Substitutions in a minibinder against a rhodanese domain-containing protein from Azospirillum

Target sequence: MSDYRSPTPDGIAGGETVDTPAVQSLLSQGRVIPIFVQRLERSTLPGAPWLQSKPYRQIPGSVWLPNVGMGAPDDATLAWFEAQLQRLTAGDRTRDLLFYCLSDCWLSWNAAKRALLLGYARVHWYPTGIDGWMEAGLPTEEAHPPPPPPPGPARNPSAP

Starting binder sequence: NSIYESDYRFNKRNRARSESLLKHVPLSEDERRKVERVLRETEEYLREVERKMRREARRRRRQ

Predicted structure:
Amino acid sequence: MSDYRSPTPDGIAGGETVDTPAVQSLLSQGRVIPIFVQRLERSTLPGAPWLQSKPYRQIPGSVWLPNVGMGAPDDATLAWFEAQLQRLTAGDRTRDLLFYCLSDCWLSWNAAKRALLLGYARVHWYPTGIDGWMEAGLPTEEAHPPPPPPPGPARNPSAP
Amino acid sequence: NSIYESDYRFNKRNRARSESLLKHVPLSEDERRKVERVLRETEEYLREVERKMRREARRRRRQ
């Protein structure tokens, strides 16, 4: 029997694993930036937007940063993630960050780990994500992806 | 409107967009496979939403 959803890691070193009540507490205190990390397919056509197959719901007030939790993101995606965290926190590496997704728990874990490696001190990982939130009957909002980041430089740019 | 009605409209638009890309845009093989996968997923979700809307409508009539 293959393990389609192998147990998520027991936690995340340097961060905190949170459940739905803990997320509610963090949000009520106004201290956390909730970050939704569900992946989106990206067109390679010039100026092409995200290729989205279904609408998503998010915790109210979340910022959606697609693809920052992928296993092998390109350098442009990683630079974009760092820039977005800098913008969201106004450079304060002690802000509370909450990472979550849908059914892809490893995406949110990877994104949280990357934030820790970038030096953010208060990282929370919510493994049940929006699914656990909705199962608890809590309010949601429609998630809208940001404008796609510029594509990374070509791997073989003969830029003189 | 219900969340399912909003989802229905969203997926109808995205289906039309994916279909237009496949029909009218010269796509690389990789981009074509990507758009075809997205279209299949869009259609699967659309069928799911339609089933949920039908169940919801039947439930309301029984109240």

All structures and outcomes here were computed, so every statement about affinity is a prediction with no measurement behind it.

1. The starting design served as the working design for L21→R and T42→E. Binder L21, in the first helix, grazed target L45 and L51, while T42, in the second, hydrogen-bonded to the backbone of target S53. The pair was expected to reduce affinity greatly and was discarded. No reliable binding pose emerged. A charge beside two leucines or the loss of threonine's short-range hydrogen bond could each have been responsible.

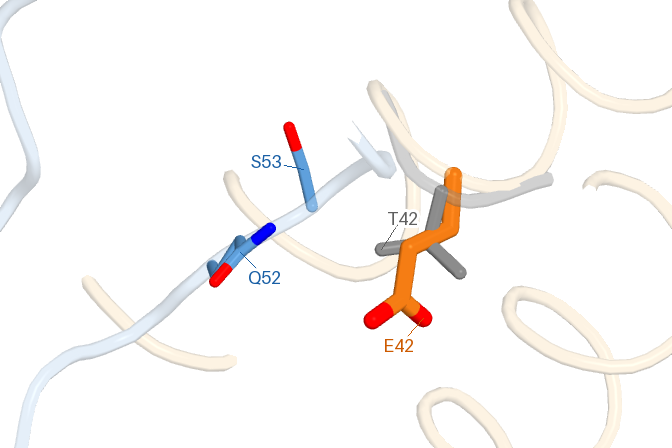
T42→E near target Q52 and S53, with the old side chain in gray, the new one in orange and target residues in blue. Dashes in these pictures mark polar contacts in a single prediction; the text goes by what most predictions agree on, which may be fewer bonds.

2. L21→I altered the same lightly engaged leucine on its own. The variant was superior by the score and became the working design. I21 packed against target L45, suggesting that the branched isomer presented its hydrophobic surface to that leucine more effectively.

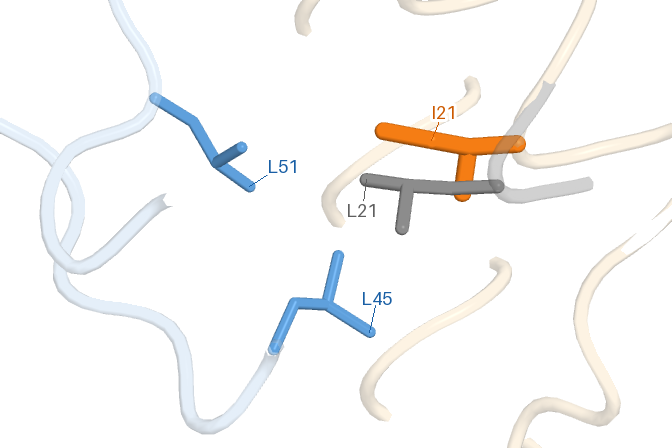
L21→I beside target L45 and L51.

3. N11→R and N14→D replaced two first-helix asparagines that hydrogen-bonded to the target backbone, at S53 and Q52 respectively. Predicted affinity fell sharply, and neither substitution was kept. The model could not place the binder with confidence. Aspartate lacks asparagine's donor group and arginine is much longer, so either may have fitted this stretch of backbone poorly.

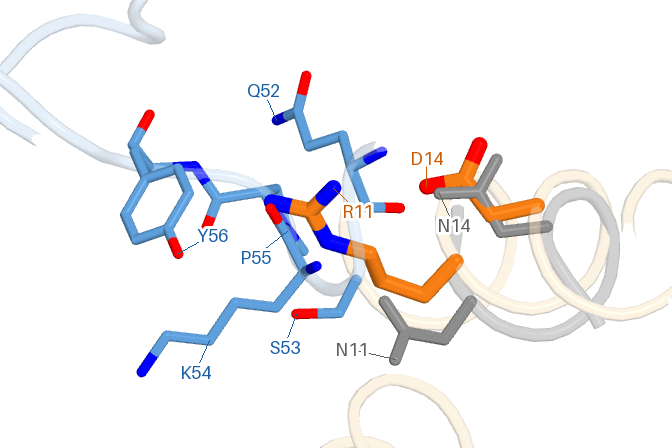
N11→R and N14→D along target Q52 to Y56, with the two designs superposed.

4. N14→S shortened the residue bonded to the backbone of target Q52, and E41→F replaced a second-helix glutamate that only brushed target S53. This variant was far inferior by the score and was set aside. The binder adopted a different pose, with S14 just reaching target G137 and F41 lying against target Q24, L27, W133, L138 and P139. Losing a polar anchor while exposing an aromatic ring may have drawn it to another patch.

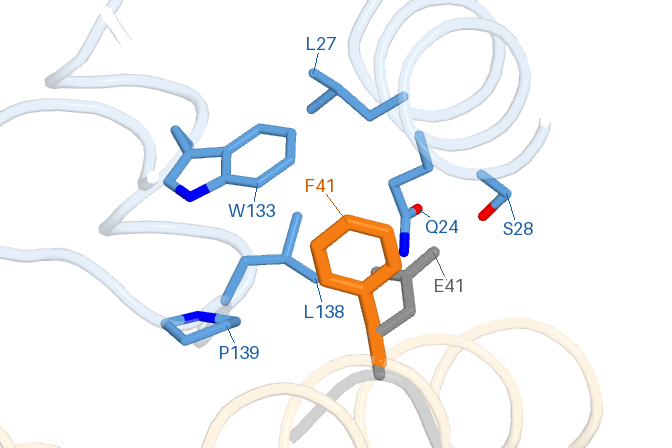
E41→F among target Q24, L27, W133, L138 and P139, with the earlier binder overlaid.

5. N14→R was combined with R37→N. Binder N14 held its bond to the backbone of target Q52, and R37, in the second helix, formed a salt bridge with target E41 while lying near the like-charged target R39. A large reduction in affinity was expected, so the working design stood. No dependable pose was found. Any relief from repulsion was presumably outweighed by disturbing the hydrogen bond, the salt bridge or both.

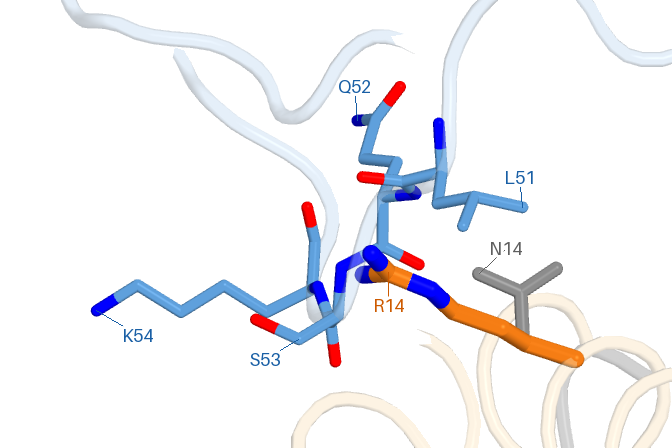
N14→R near target L51 to K54, with the two designs superposed.

6. R62→A removed an arginine at the end of the second helix that had no persistent contact with the target. Expected affinity was essentially unchanged, and the substitution was not adopted. Alanine made no lasting contact either, consistent with a position outside the interface.

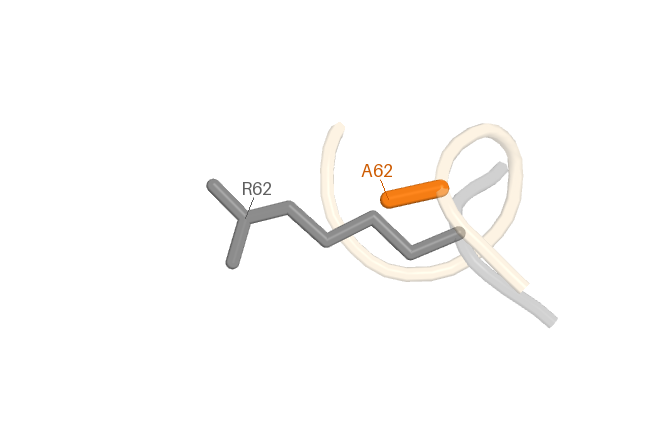
R62→A, with no target residue close enough to be drawn.

7. F10→L and V35→A made two hydrophobic residues smaller. Binder F10, in the first helix, rested on target Q52, K54 and P55, whereas V35, in the second, made slight contact with target L51. By the score the result was much inferior, and it was dropped. Its position on the target was uncertain. Both substitutions removed nonpolar surface, which may have left too little to seat the helices.

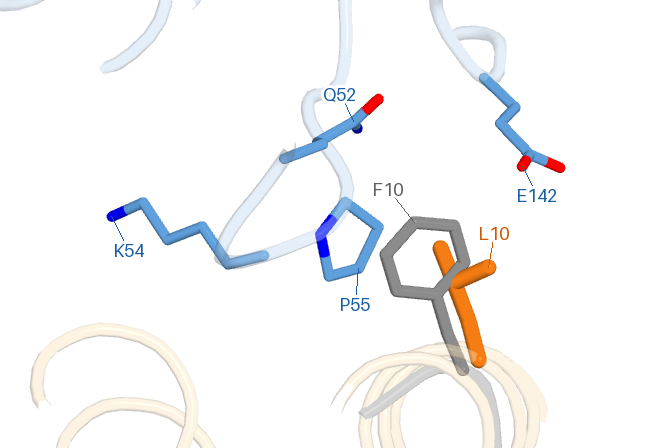
F10→L near target Q52, K54, P55 and E142, with the two designs superposed.

8. R17→I and E31→H acted on different helices. Binder R17 skimmed target A48, W50, L51 and Q52, and E31 hydrogen-bonded to target T44. Together they were expected to reduce affinity substantially and were not retained. The prediction settled on no trustworthy pose. Histidine may have failed to replace the carboxylate as an acceptor, or β-branched isoleucine may have suited this helical position poorly.

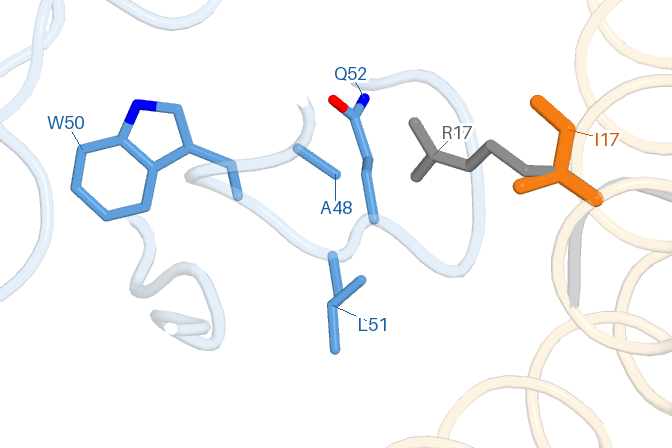
R17→I near target A48, W50, L51 and Q52, with the two designs superposed.

9. D7→Q and F10→V changed neighboring turns of the first helix, where D7 lay against target P55 and F10 covered target Q52, K54 and P55. The variant proved far inferior by the score, leaving the working design as it was. Again no pose was well defined. As in trial 7, the ring at position 10 had been removed, a plausible common cause, although the accompanying substitutions could have contributed.

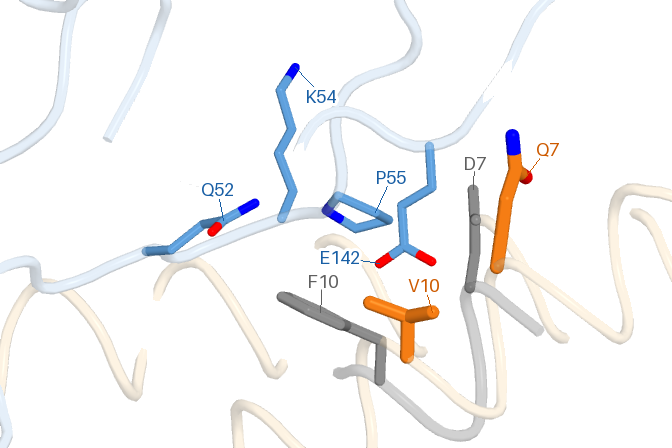
D7→Q and F10→V near target Q52, K54, P55 and E142.

10. F10→W and V35→W enlarged the phenylalanine on target Q52, K54 and P55 and the valine at the edge of target L51. The pair was expected to enhance affinity greatly, and both entered the working design. W10 spanned target Q52 through P55, now including S53, and W35 packed on target L45, A48 and L51. Binder V25 and K34 gained packing on target L45 and L51 respectively, and binder E41 gained a hydrogen bond to target S53. Meanwhile, binder N11 lost its bond to the backbone of target S53, and K34 lost its packing on target E41 and its bond to the backbone of target R42. The broad indole rings probably buried enough surface to outweigh these losses, though their shares could not be separated here.

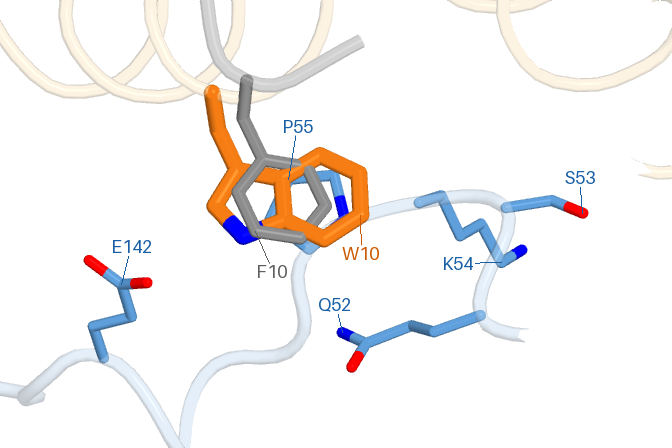
F10→W against target Q52 to P55, with target E142 nearby.

11. N14→L and E41→D altered binder N14, still bonded to the backbone of target Q52, and binder E41, which now both packed on and hydrogen-bonded to target S53. Expected affinity dropped steeply, and the pair was rejected. No convincing pose remained. Leucine's side chain cannot form hydrogen bonds, and aspartate, one methylene shorter than glutamate, may not have reached the serine.

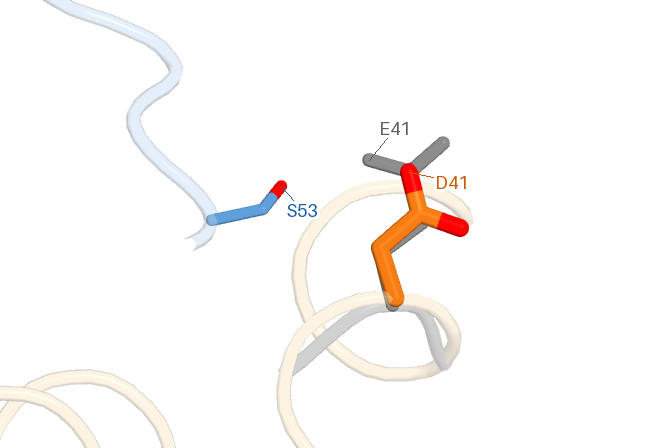
E41→D near target S53, with the two designs superposed.

12. E31→S and W35→V shortened two second-helix residues, the first hydrogen-bonded to target T44 and the second packed on target L45, A48 and L51. The score placed this variant far below the working design, which was retained. S31 only grazed target T44, V35 only grazed target L45, and binder V25 lost its packing on that leucine. Both replacements appeared too short to hold this part of the target loop.

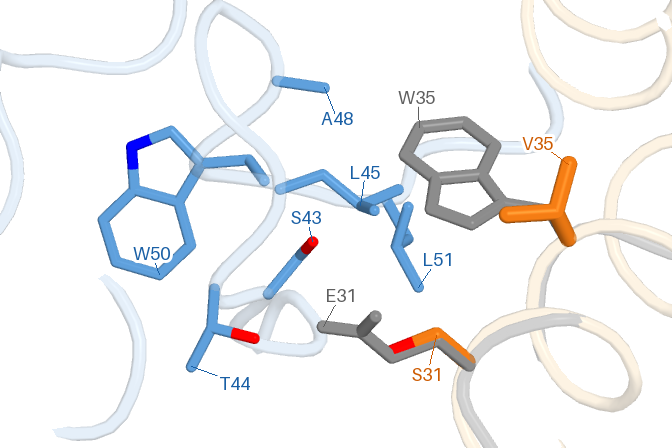
E31→S and W35→V beside target S43, T44, L45, A48, W50 and L51.

13. N11→L and R17→M replaced two polar first-helix residues with marginal contacts, N11 to target S53, K54 and P55 and R17 to target A48, W50 and Q52. They were expected to enhance affinity, and both were carried into the working design. L11 packed on target P55, while M17 only brushed target A48. With the asparagine's hydrogen bond already gone, a nonpolar partner for the proline ring was a plausible gain, but neither substitution was tested alone.

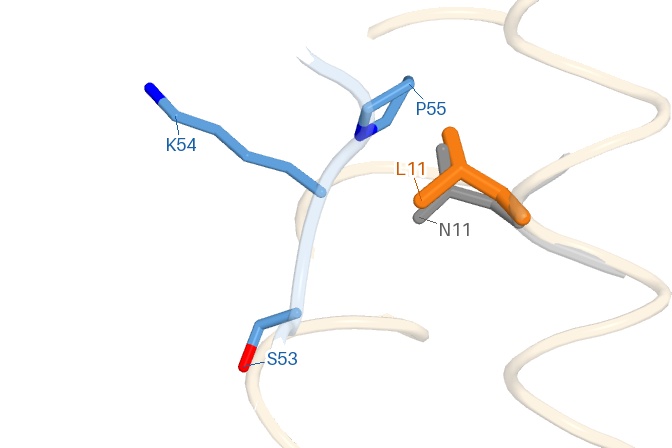
N11→L beside target S53, K54 and P55.

14. V25→W enlarged a residue in the loop between the binder's helices that packed on target L45. The two designs were about level by the score, and valine stayed. W25 kept that contact and added one with target G47. The extra contact brought no evident benefit, perhaps because the ring lay at the rim of the interface.

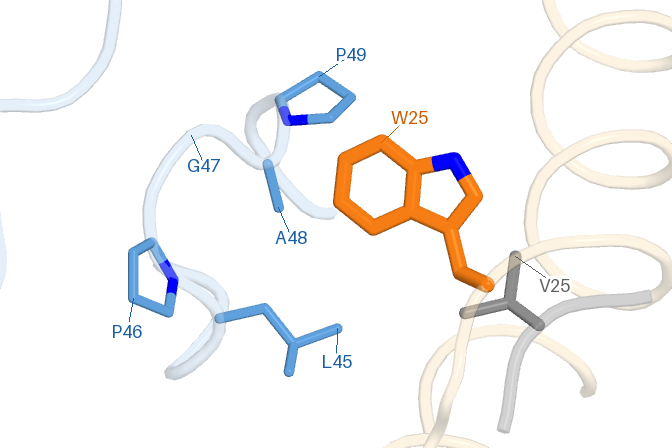
V25→W along target L45 to P49.

15. W10→F restored the original residue in place of the tryptophan covering target Q52 through P55. This single substitution was expected to reduce affinity greatly and was not kept. F10 still packed on target Q52, K54 and P55, but no longer on S53. The trial isolated a contribution from W10 in this design, probably arising from the wider coverage of its fused rings.

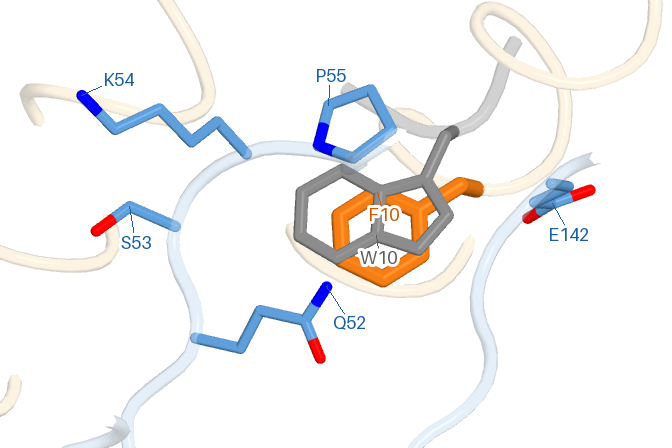
W10→F against target Q52 to P55, with target E142 nearby.

16. R37→A and Y45→F changed the binder arginine salt-bridged to target E41 and the second-helix tyrosine resting on target S53 and K54. The variant was markedly inferior by the score and was discarded. The pose shifted, A37 made no stable contact, and F45 packed only on target K54. Loss of the charge pair, the tyrosine hydroxyl or both may have let the helix slip.

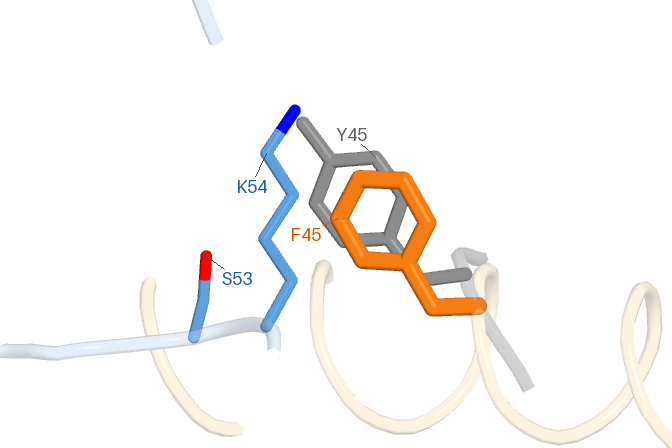
Y45→F beside target S53 and K54.

17. W10→Y put a phenol in place of the indole lying across target Q52 through P55. A reduction in affinity was expected, though a smaller one than with phenylalanine, and tryptophan remained. Y10 packed on target Q52, K54 and P55 and hydrogen-bonded to Q52, but it missed S53, and binder W35 lost its packing on target L45. The new bond may have partly compensated for the smaller ring.

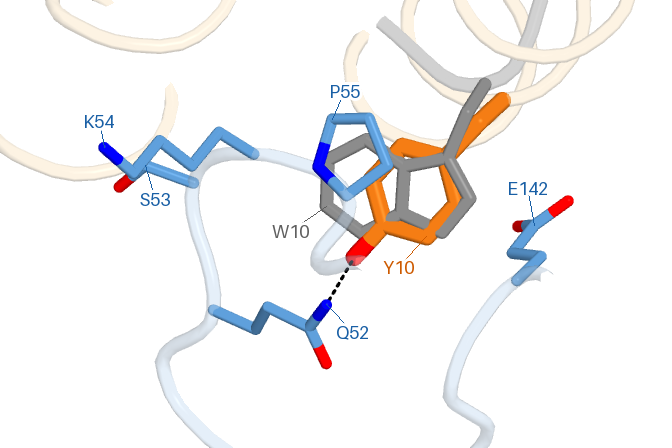
W10→Y against target Q52 to P55, with target E142 nearby.

18. W10→N exchanged the same tryptophan, packed on target Q52 through P55, for a small amide. Predicted affinity fell heavily, and the working design was unchanged. N10 hydrogen-bonded to target E142 but gave up the packing on the loop. Binder V38 gained contact with target S53, while N14 lost its bond to the backbone of target Q52. One polar contact apparently could not replace the ring, which may also have helped to position N14.

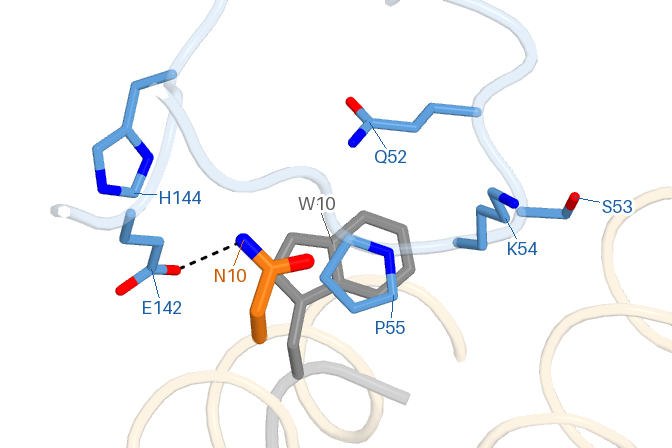
W10→N near target Q52 to P55, E142 and H144.

The best design overall was that of trial 13, carrying F10→W, N11→L, R17→M, L21→I and V35→W. It was far superior to the starting design by the score, and its interface was predicted with confidence.

Final binder sequence: NSIYESDYRWLKRNRAMSESILKHVPLSEDERRKWERVLRETEEYLREVERKMRREARRRRRQ

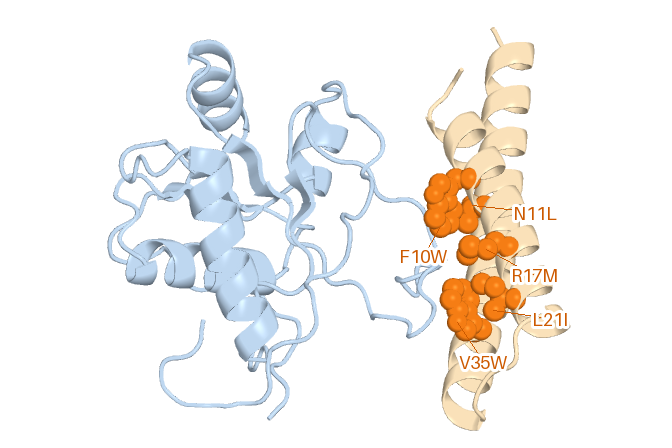
The final complex, with the target in pale blue, the binder in pale orange and the side chains that differ from the start as orange spheres.

The predictions favored a binder that held the target loop from E41 to R57 with two nonpolar clusters. In one, binder W10 covered target Q52 through P55, with L11 and D7 also on the proline and I3 on target R57. Tryptophan at position 10 had the firmest support, as it outperformed phenylalanine, tyrosine and asparagine in single substitutions. In the other, binder W35 covered target L45, A48 and L51, with I21, V25 and L27 on the first leucine and V38 on the second. Isoleucine was preferred to leucine at position 21, whereas the evidence for W35, L11 and M17 came only from pairs.

The favored polar residues were those able to reach specific partners. Binder N14 and T42 hydrogen-bonded to the backbone of target Q52 and S53 respectively, binder E31 to target S43 and T44, and binder E41 to target S53. Binder K34 and R37 supplied positive charge opposite target E41, and Y45 rested on target S53 and K54. Every variant that replaced binder N14, E31, R37, E41, T42 or Y45 was predicted to bind much more weakly, although each carried a second substitution. The predictions therefore argued against disturbing this network or shrinking the side chains at positions 10 and 35, and they showed no clear gain from added bulk at position 25 or alanine at position 62.